The surface this antibody covers, on the N-terminal MTTase domain of the ribosomal protein uS12 methylthiotransferase RimO from Crocosphaera subtropica, consists of helices and neighboring loops that mix hydrophobic and charged side chains. All structures and binding effects described here come from computation, not from experiment.

Target: PTISVSHLGCEKNRIDSEHMLGILAQQGYSIDANEELADYVIVNTCSFIQEAREESVRTLVELAEANKKIIISGCMAQHFQEQLLEELPEAVALVGTGDYQKIAEVIQRVET

Starting antibody Fv: VH: QVQLQESGPGLVKPSETLSLTCTVSGFSISLSLWHWVRQAPGKGLEWLGVIDHSGNTAYNTPFTSRLTISVDTSKNQFSLKLSSVTAADTAVYYCARESPFSLLHWGQGTLVTVSS VL: EIVLTQSPDFQSVTPKEKVTITCRASQSILDELHWYQQKPDQSPKLLIKHISKLESGIPSRFSGSGSGTDFTLTINSLEAEDAATYYCQQGFSLPATFGQGTKLEIK

Folding the sequences together gives this model.
Amino acid sequence: PTISVSHLGCEKNRIDSEHMLGILAQQGYSIDANEELADYVIVNTCSFIQEAREESVRTLVELAEANKKIIISGCMAQHFQEQLLEELPEAVALVGTGDYQKIAEVIQRVET
Amino acid sequence: QVQLQESGPGLVKPSETLSLTCTVSGFSISLSLWHWVRQAPGKGLEWLGVIDHSGNTAYNTPFTSRLTISVDTSKNQFSLKLSSVTAADTAVYYCARESPFSLLHWGQGTLVTVSS
Amino acid sequence: EIVLTQSPDFQSVTPKEKVTITCRASQSILDELHWYQQKPDQSPKLLIKHISKLESGIPSRFSGSGSGTDFTLTINSLEAEDAATYYCQQGFSLPATFGQGTKLEIK
């Protein structure tokens, strides 16, 4: 499957997103910067900056409207946990800020 | 079942600091965002601010110089201090838990009167 | 800051009639419009989230619709216990804001 990452918020989120992509590439997943071509979109969020909050919600709504499979990572996932899946059923998984190394395991579980 | 309960003095003198605590039960404060909202008698709802478990905050613009929201994760509580109060700050104060991006669980509210 | 403007401010209605309350946002808030009911001396109660999703336990006579900037709360066949003040709210853009409220009374 093809995976894209949407980088939202601060420089730390971008660095974390690059680490996740590196892990996925090492395990043979296809990476594409174009979200329209991806099977899964990882939305790496930061819930605390006002611009990042709006941008995060806008990105999630747009991807849901496009029927993309969404994986939410970062601060929003860390703060809301399973509650976020109830509020946004288009999201298929969450990856908290301490669990980026598990991203391949998470995607594998969602595929099965 | 998540329960929120506001506590603190119901009467505060003008120019002093209004201080309230919200005690959260049935849910870990580390797992959500926590809001303060107030309502002056006969008036509408006014959002004051939000805090996360790490102490990061955002405040409504008119209150940025007077409002401090804080969190104590060991007590599962978060708090509000509003300095330099006037009669205009008389209101029922509510704490609330965010369910992105709505306020799902509310405390019962506590009336704080600012009067000499 | 996103301003939410409700209409009407007040409405006196007969039981069993259909009631509509509108909320207009000063800029797009996508689908992040939520509705609350508040009875006298009570905390607000979340009725509808994300325009049209009813909270658990809310009667099906309540519904929501709209998009972008224009939103509507509908009560089909008003009941006596629906007398309350209704607020719309957005938390999409901080500061979070509420509409000014719509008070419904029973004739």

Numbering runs sequentially along each chain. Antibody residues are labelled heavy or light, and unlabelled residues belong to the target.

## Trial 1: Heavy 52, light 94

Heavy D52E lengthens an aspartate lying against Phe48 and His79, while light L94I reshapes a leucine touching Arg53. The pair is predicted to strengthen binding and becomes the current lead. Heavy Glu52 meets Ile49 and His79, and light Ile94 stays on Arg53. Both mutations preserve chemistry, suggesting improved fit, though neither can be credited alone.

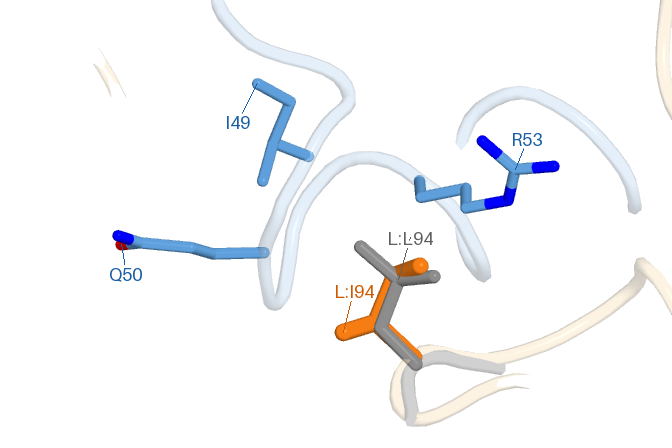
Light L94I, old side chain gray and new orange, with target Ile49, Gln50 and Arg53 in blue. These views use one predicted model apiece and draw its polar contacts as dashes; only those that persist from model to model count as bonds in the text.

## Trial 2: Heavy 100, light 94

Heavy P100V replaces a proline resting on Phe80 and Leu84, and light I94L reverts the isoleucine on Arg53. Predicted binding hardly changes, so the lead stays. Heavy Val100 adds Gln83 and Glu87, and light Leu94 makes a backbone hydrogen bond to Gln50. Hydrogen bonds lost at His79 and Gln83 may offset these gains.

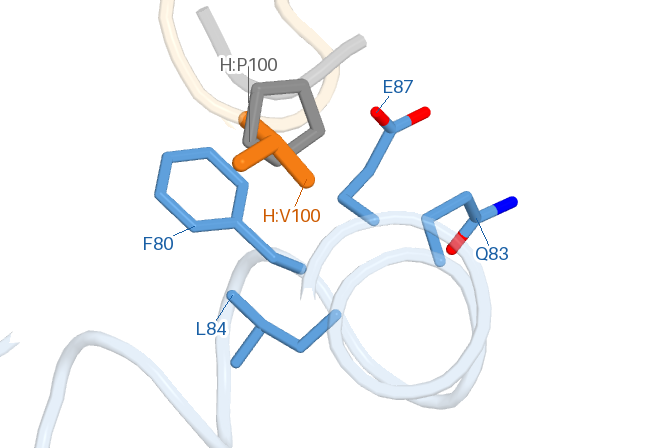
Heavy P100V with target Phe80, Gln83, Leu84 and Glu87.

## Trial 3: Light 93

Light S93N enlarges a serine hydrogen-bonded to Glu54. Binding is predicted to stay similar, and the mutation is dropped. The asparagine only grazes Arg53 and Glu54, so the serine's bond appears dispensable.

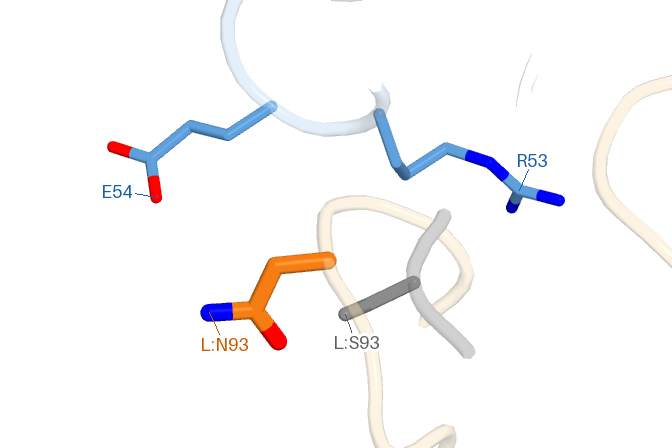
Light S93N with target Arg53 and Glu54.

## Trial 4: Heavy 58, 99 and 103

Heavy A58D changes an alanine brushing Ile49, heavy S99N a serine hydrogen-bonded to Glu87, and heavy L103F a leucine without stable target contact. Together they leave predicted binding level and are set aside. Heavy Asp58 skims Phe48, heavy Asn99 bonds to Gln83, and heavy Phe103 remains unengaged. Exchanging one polar partner for another probably gains little.

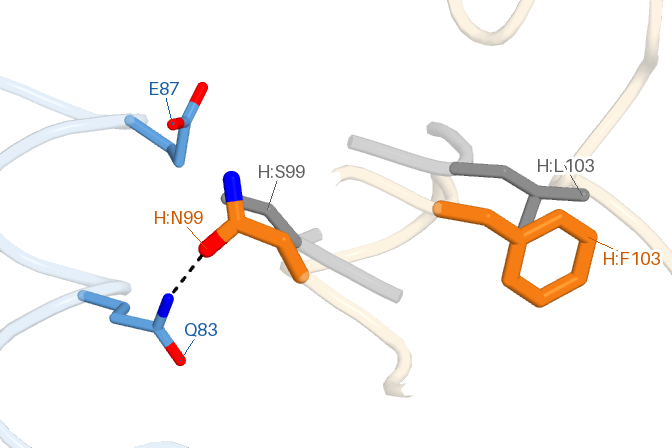
Heavy S99N and L103F with target Gln83 and Glu87.

## Trial 5: Light 30 and 91

Light L30V shortens a leucine spanning Val57, Arg58 and Val61. Light G91N adds a side chain where the backbone hydrogen-bonds to Arg53. No clear change in binding is predicted, and the lead stands. Light Val30 keeps only Val61, while light Asn91 adds a bond to Arg53, perhaps balanced by bonds lost at Gln83 and Glu87.

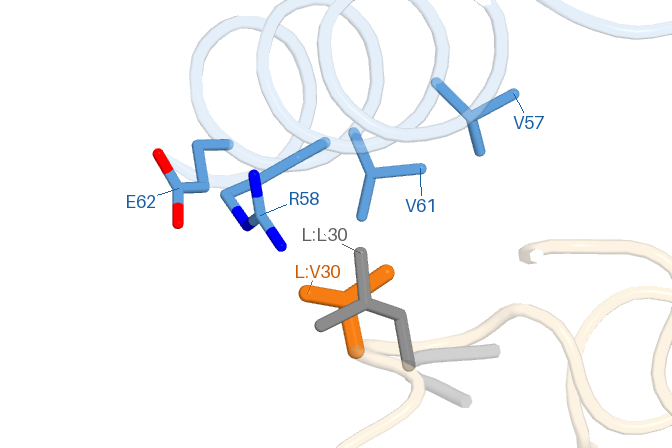
Light L30V with target Val57, Arg58, Val61 and Glu62.

## Trial 6: Heavy 99, light 30

Heavy S99N and light L30V now come together, replacing the serine bonded to Glu87 and the leucine on Val57, Arg58 and Val61. This combination is predicted to strengthen binding, and both mutations carry forward. Heavy Asn99 holds Glu87, light Val30 touches Val61, and light Phe92 picks up Arg58. These contacts do not clearly explain the gain. Each mutation appeared earlier in a neutral set, so its companions seem to matter.

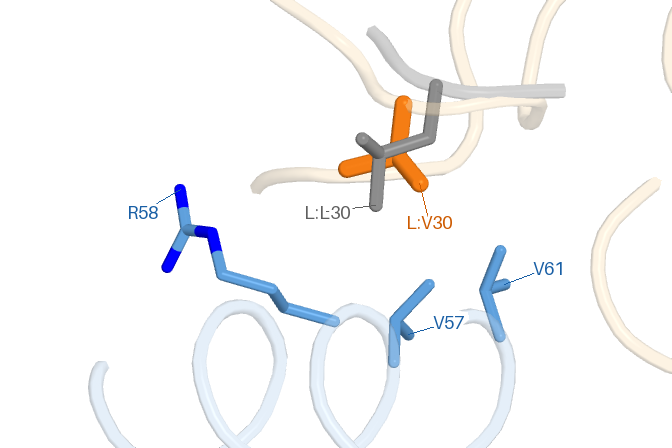
Light L30V with target Val57, Arg58 and Val61.

## Trial 7: Heavy 58, light 31

Heavy A58D puts a charge on the alanine near Ile49, while light D31N neutralizes an aspartate against Val61. Predicted binding holds steady, and neither is kept. Light Asn31 still meets Val61, and heavy Asp58 only brushes Phe48, Ile49 and Gln50, possibly too lightly to matter.

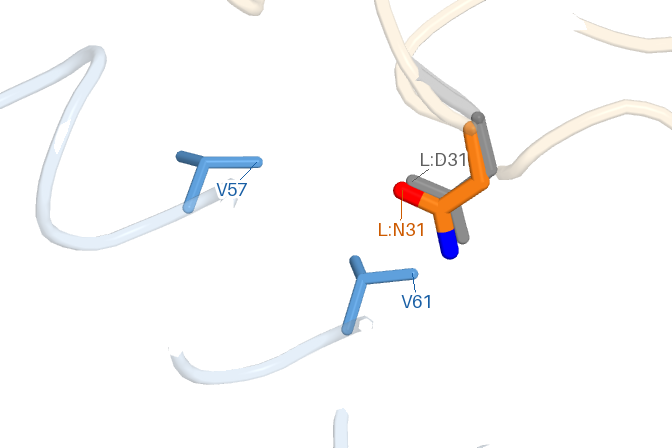
Light D31N with target Val57 and Val61.

## Trial 8: Light 31, 32 and 95

Light D31N and light E32M remove acids lying on Val61 and Val57 respectively, and light P95R replaces a proline with no lasting target contact. The set is predicted to strengthen binding, giving a new lead. Light Asn31 loosens on Val61, light Met32 covers Val57, and light Arg95 hydrogen-bonds to Gln50. Methionine plausibly suits a valine better than glutamate, whose charge is costly to bury, but its contribution is not isolated.

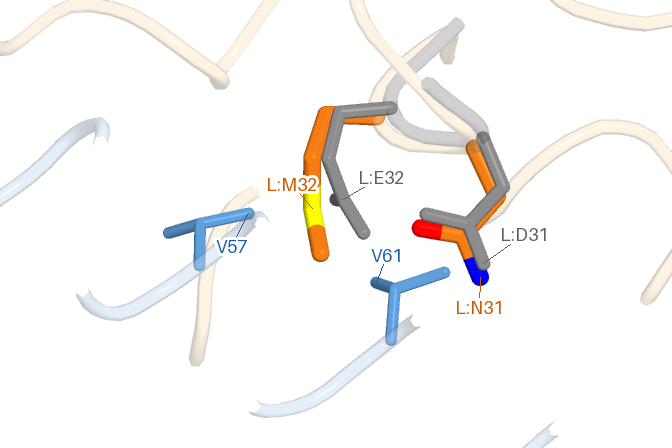
Light E32M and D31N with target Val57 and Val61.

## Trial 9: Heavy 101, light 92

Heavy F101Q replaces a ring seated on Val57, Met76 and Leu84. Light F92H alters a phenylalanine that lies across Glu54, Val57 and Arg58 and bonds through its backbone to Arg53. The pair is predicted to weaken binding greatly and is rejected. No reliable bound structure emerges, so the new contacts are unknown. Polar replacements probably cover the hydrophobic patch poorly, though either or both could be responsible.

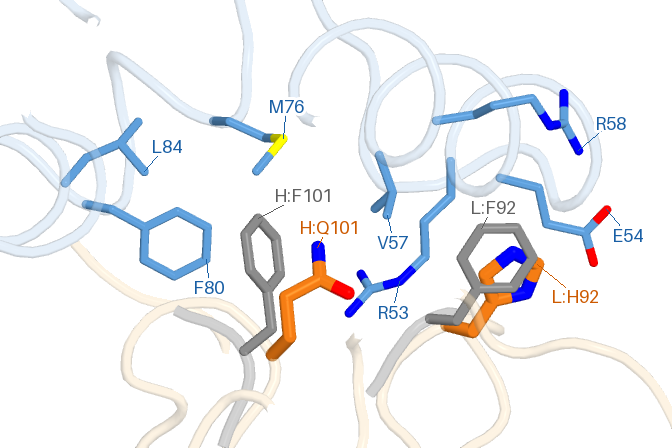
Heavy F101Q and light F92H with target Arg53, Glu54, Val57, Arg58, Met76, Phe80 and Leu84.

## Trial 10: Light 53

Light K53N shortens a lysine hydrogen-bonded to the backbone of Glu87. With predicted binding essentially unchanged, the lysine stays. The asparagine finds no steady partner, suggesting that this bond contributes little, as is common where water competes.

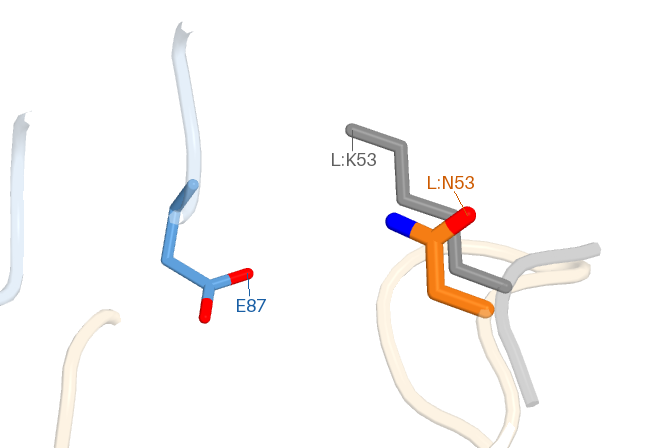
Light K53N with target Glu87.

## Trial 11: Heavy 52, light 95

Heavy E52F replaces a glutamate touching Phe48 and hydrogen-bonded to His79, and light R95Q replaces the arginine bonded to Gln50. The variant is predicted to bind about as well as the current lead, which remains. Heavy Phe52 keeps Phe48, and light Gln95 scarcely reaches Gln50. New bonds from heavy His53 to His79 and heavy Ser32 to Gln83 may compensate.

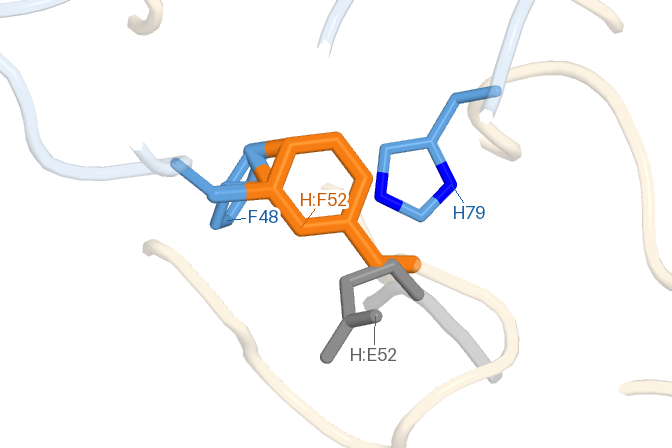
Heavy E52F with target Phe48 and His79.

## Trial 12: Light 30 and 92

Light V30I enlarges a valine on Arg58 and Val61, while light F92V removes the ring over Glu54, Val57 and Arg58. This is predicted to weaken binding slightly and is not adopted. Light Ile30 gains Val57, but light Val92 loses Glu54 and the backbone bond to Arg53. Valine may be too small to replace the ring fully.

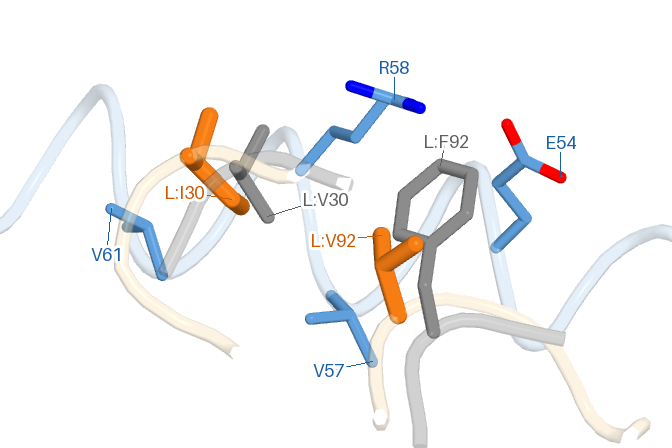
Light F92V and V30I with target Glu54, Val57, Arg58 and Val61.

## Trial 13: Light 94 and 95

Light I94L and light R95P restore starting residues, replacing the isoleucine on Phe48, Gln50 and Arg53 and the arginine bonded to Gln50. The reversal is predicted to weaken binding, so the lead holds. Light Leu94 touches Ile49 and Arg53, light Pro95 makes no stable contact, and heavy Leu33, Val50 and Glu52 all leave Phe48. Uncovering that ring may explain the cost.

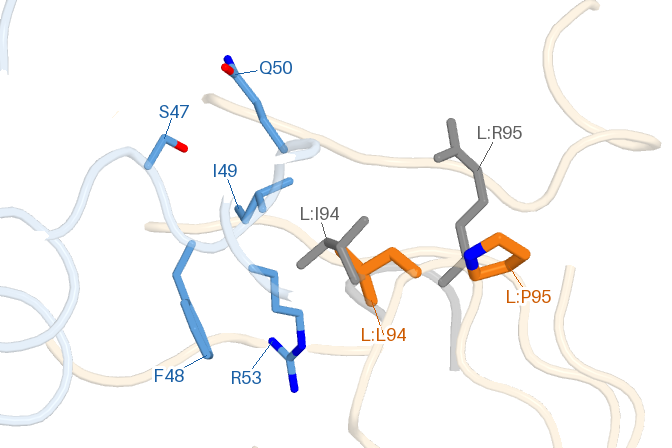
Light I94L and R95P with target Ser47, Phe48, Ile49, Gln50 and Arg53.

## Trial 14: Heavy 31 and 100

Heavy L31E swaps a leucine against Gln81 for an acid, and heavy P100I replaces the proline on Phe80, Gln83 and Leu84. Binding is predicted to weaken, and both are discarded. Each position keeps its partners and heavy Ile100 adds Glu87, but heavy Glu52 loses His79 and heavy Leu33 loses Phe80. The added charge or an altered loop shape could be responsible.

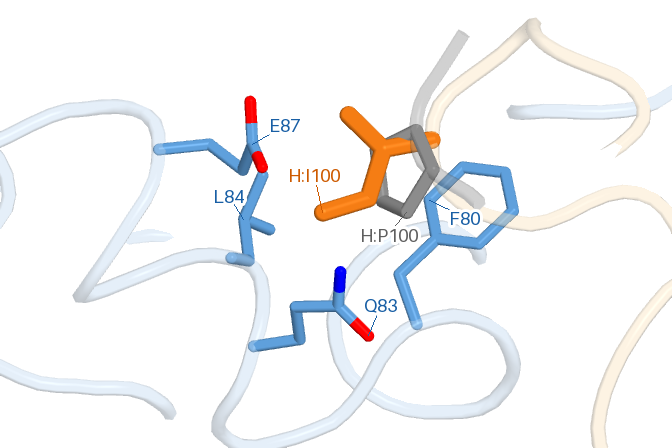
Heavy P100I with target Phe80, Gln83, Leu84 and Glu87.

## Trial 15: Heavy 58

Heavy A58D, alone this time, replaces an alanine that now touches Phe48. It is predicted to strengthen binding slightly and is kept. The aspartate stays on Phe48 and heavy Asn99 gains Gln83, while the bonds from heavy Glu52 to His79 and light Arg95 to Gln50 disappear. The contacts leave the gain unexplained, and companion mutations or a different lead may have obscured it earlier.

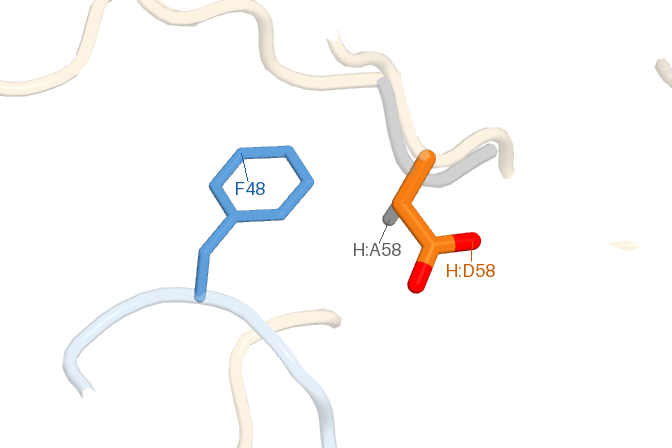
Heavy A58D with target Phe48.

## The resulting design

The best design comes from trial 15 and carries heavy D52E, A58D and S99N with light L30V, D31N, E32M, L94I and P95R. Together these are predicted to strengthen binding greatly over the start, with moderate confidence in the modelled interface.

Final antibody Fv: VH: QVQLQESGPGLVKPSETLSLTCTVSGFSISLSLWHWVRQAPGKGLEWLGVIEHSGNTDYNTPFTSRLTISVDTSKNQFSLKLSSVTAADTAVYYCARENPFSLLHWGQGTLVTVSS VL: EIVLTQSPDFQSVTPKEKVTITCRASQSIVNMLHWYQQKPDQSPKLLIKHISKLESGIPSRFSGSGSGTDFTLTINSLEAEDAATYYCQQGFSIRATFGQGTKLEIK

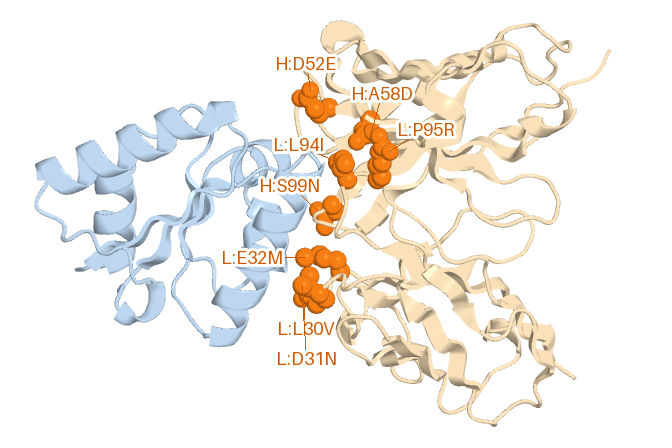
The whole final complex, target pale blue and antibody pale orange, with side chains that differ from the start as orange spheres.

## What the target wants

The predictions favor hydrophobic cover for Val57, Met76, Phe80 and Leu84, supplied by aromatic heavy Phe101 and light Phe92, compact heavy Pro100 and uncharged light Met32. They also favor surrounding Phe48 with heavy Leu33, Val50 and Glu52 and light Ile94, with a slight preference for aspartate at heavy 58. The favored pairing at light 94 and 95 is isoleucine followed by a long polar side chain.

Salt bridges from heavy Glu98 to Arg53 and light Lys49 to Glu87 appear in both the starting and final models, though no trial tests them. The hydrogen bonds from light Ser93 and light Lys53 seem expendable.

The predictions argue most against making both interface phenylalanines polar. They also disfavor reverting light 94 and 95 together, and combining glutamate at heavy 31 with isoleucine at heavy 100. On this surface, keeping hydrophobic residues covered appears more useful than accumulating hydrogen bonds.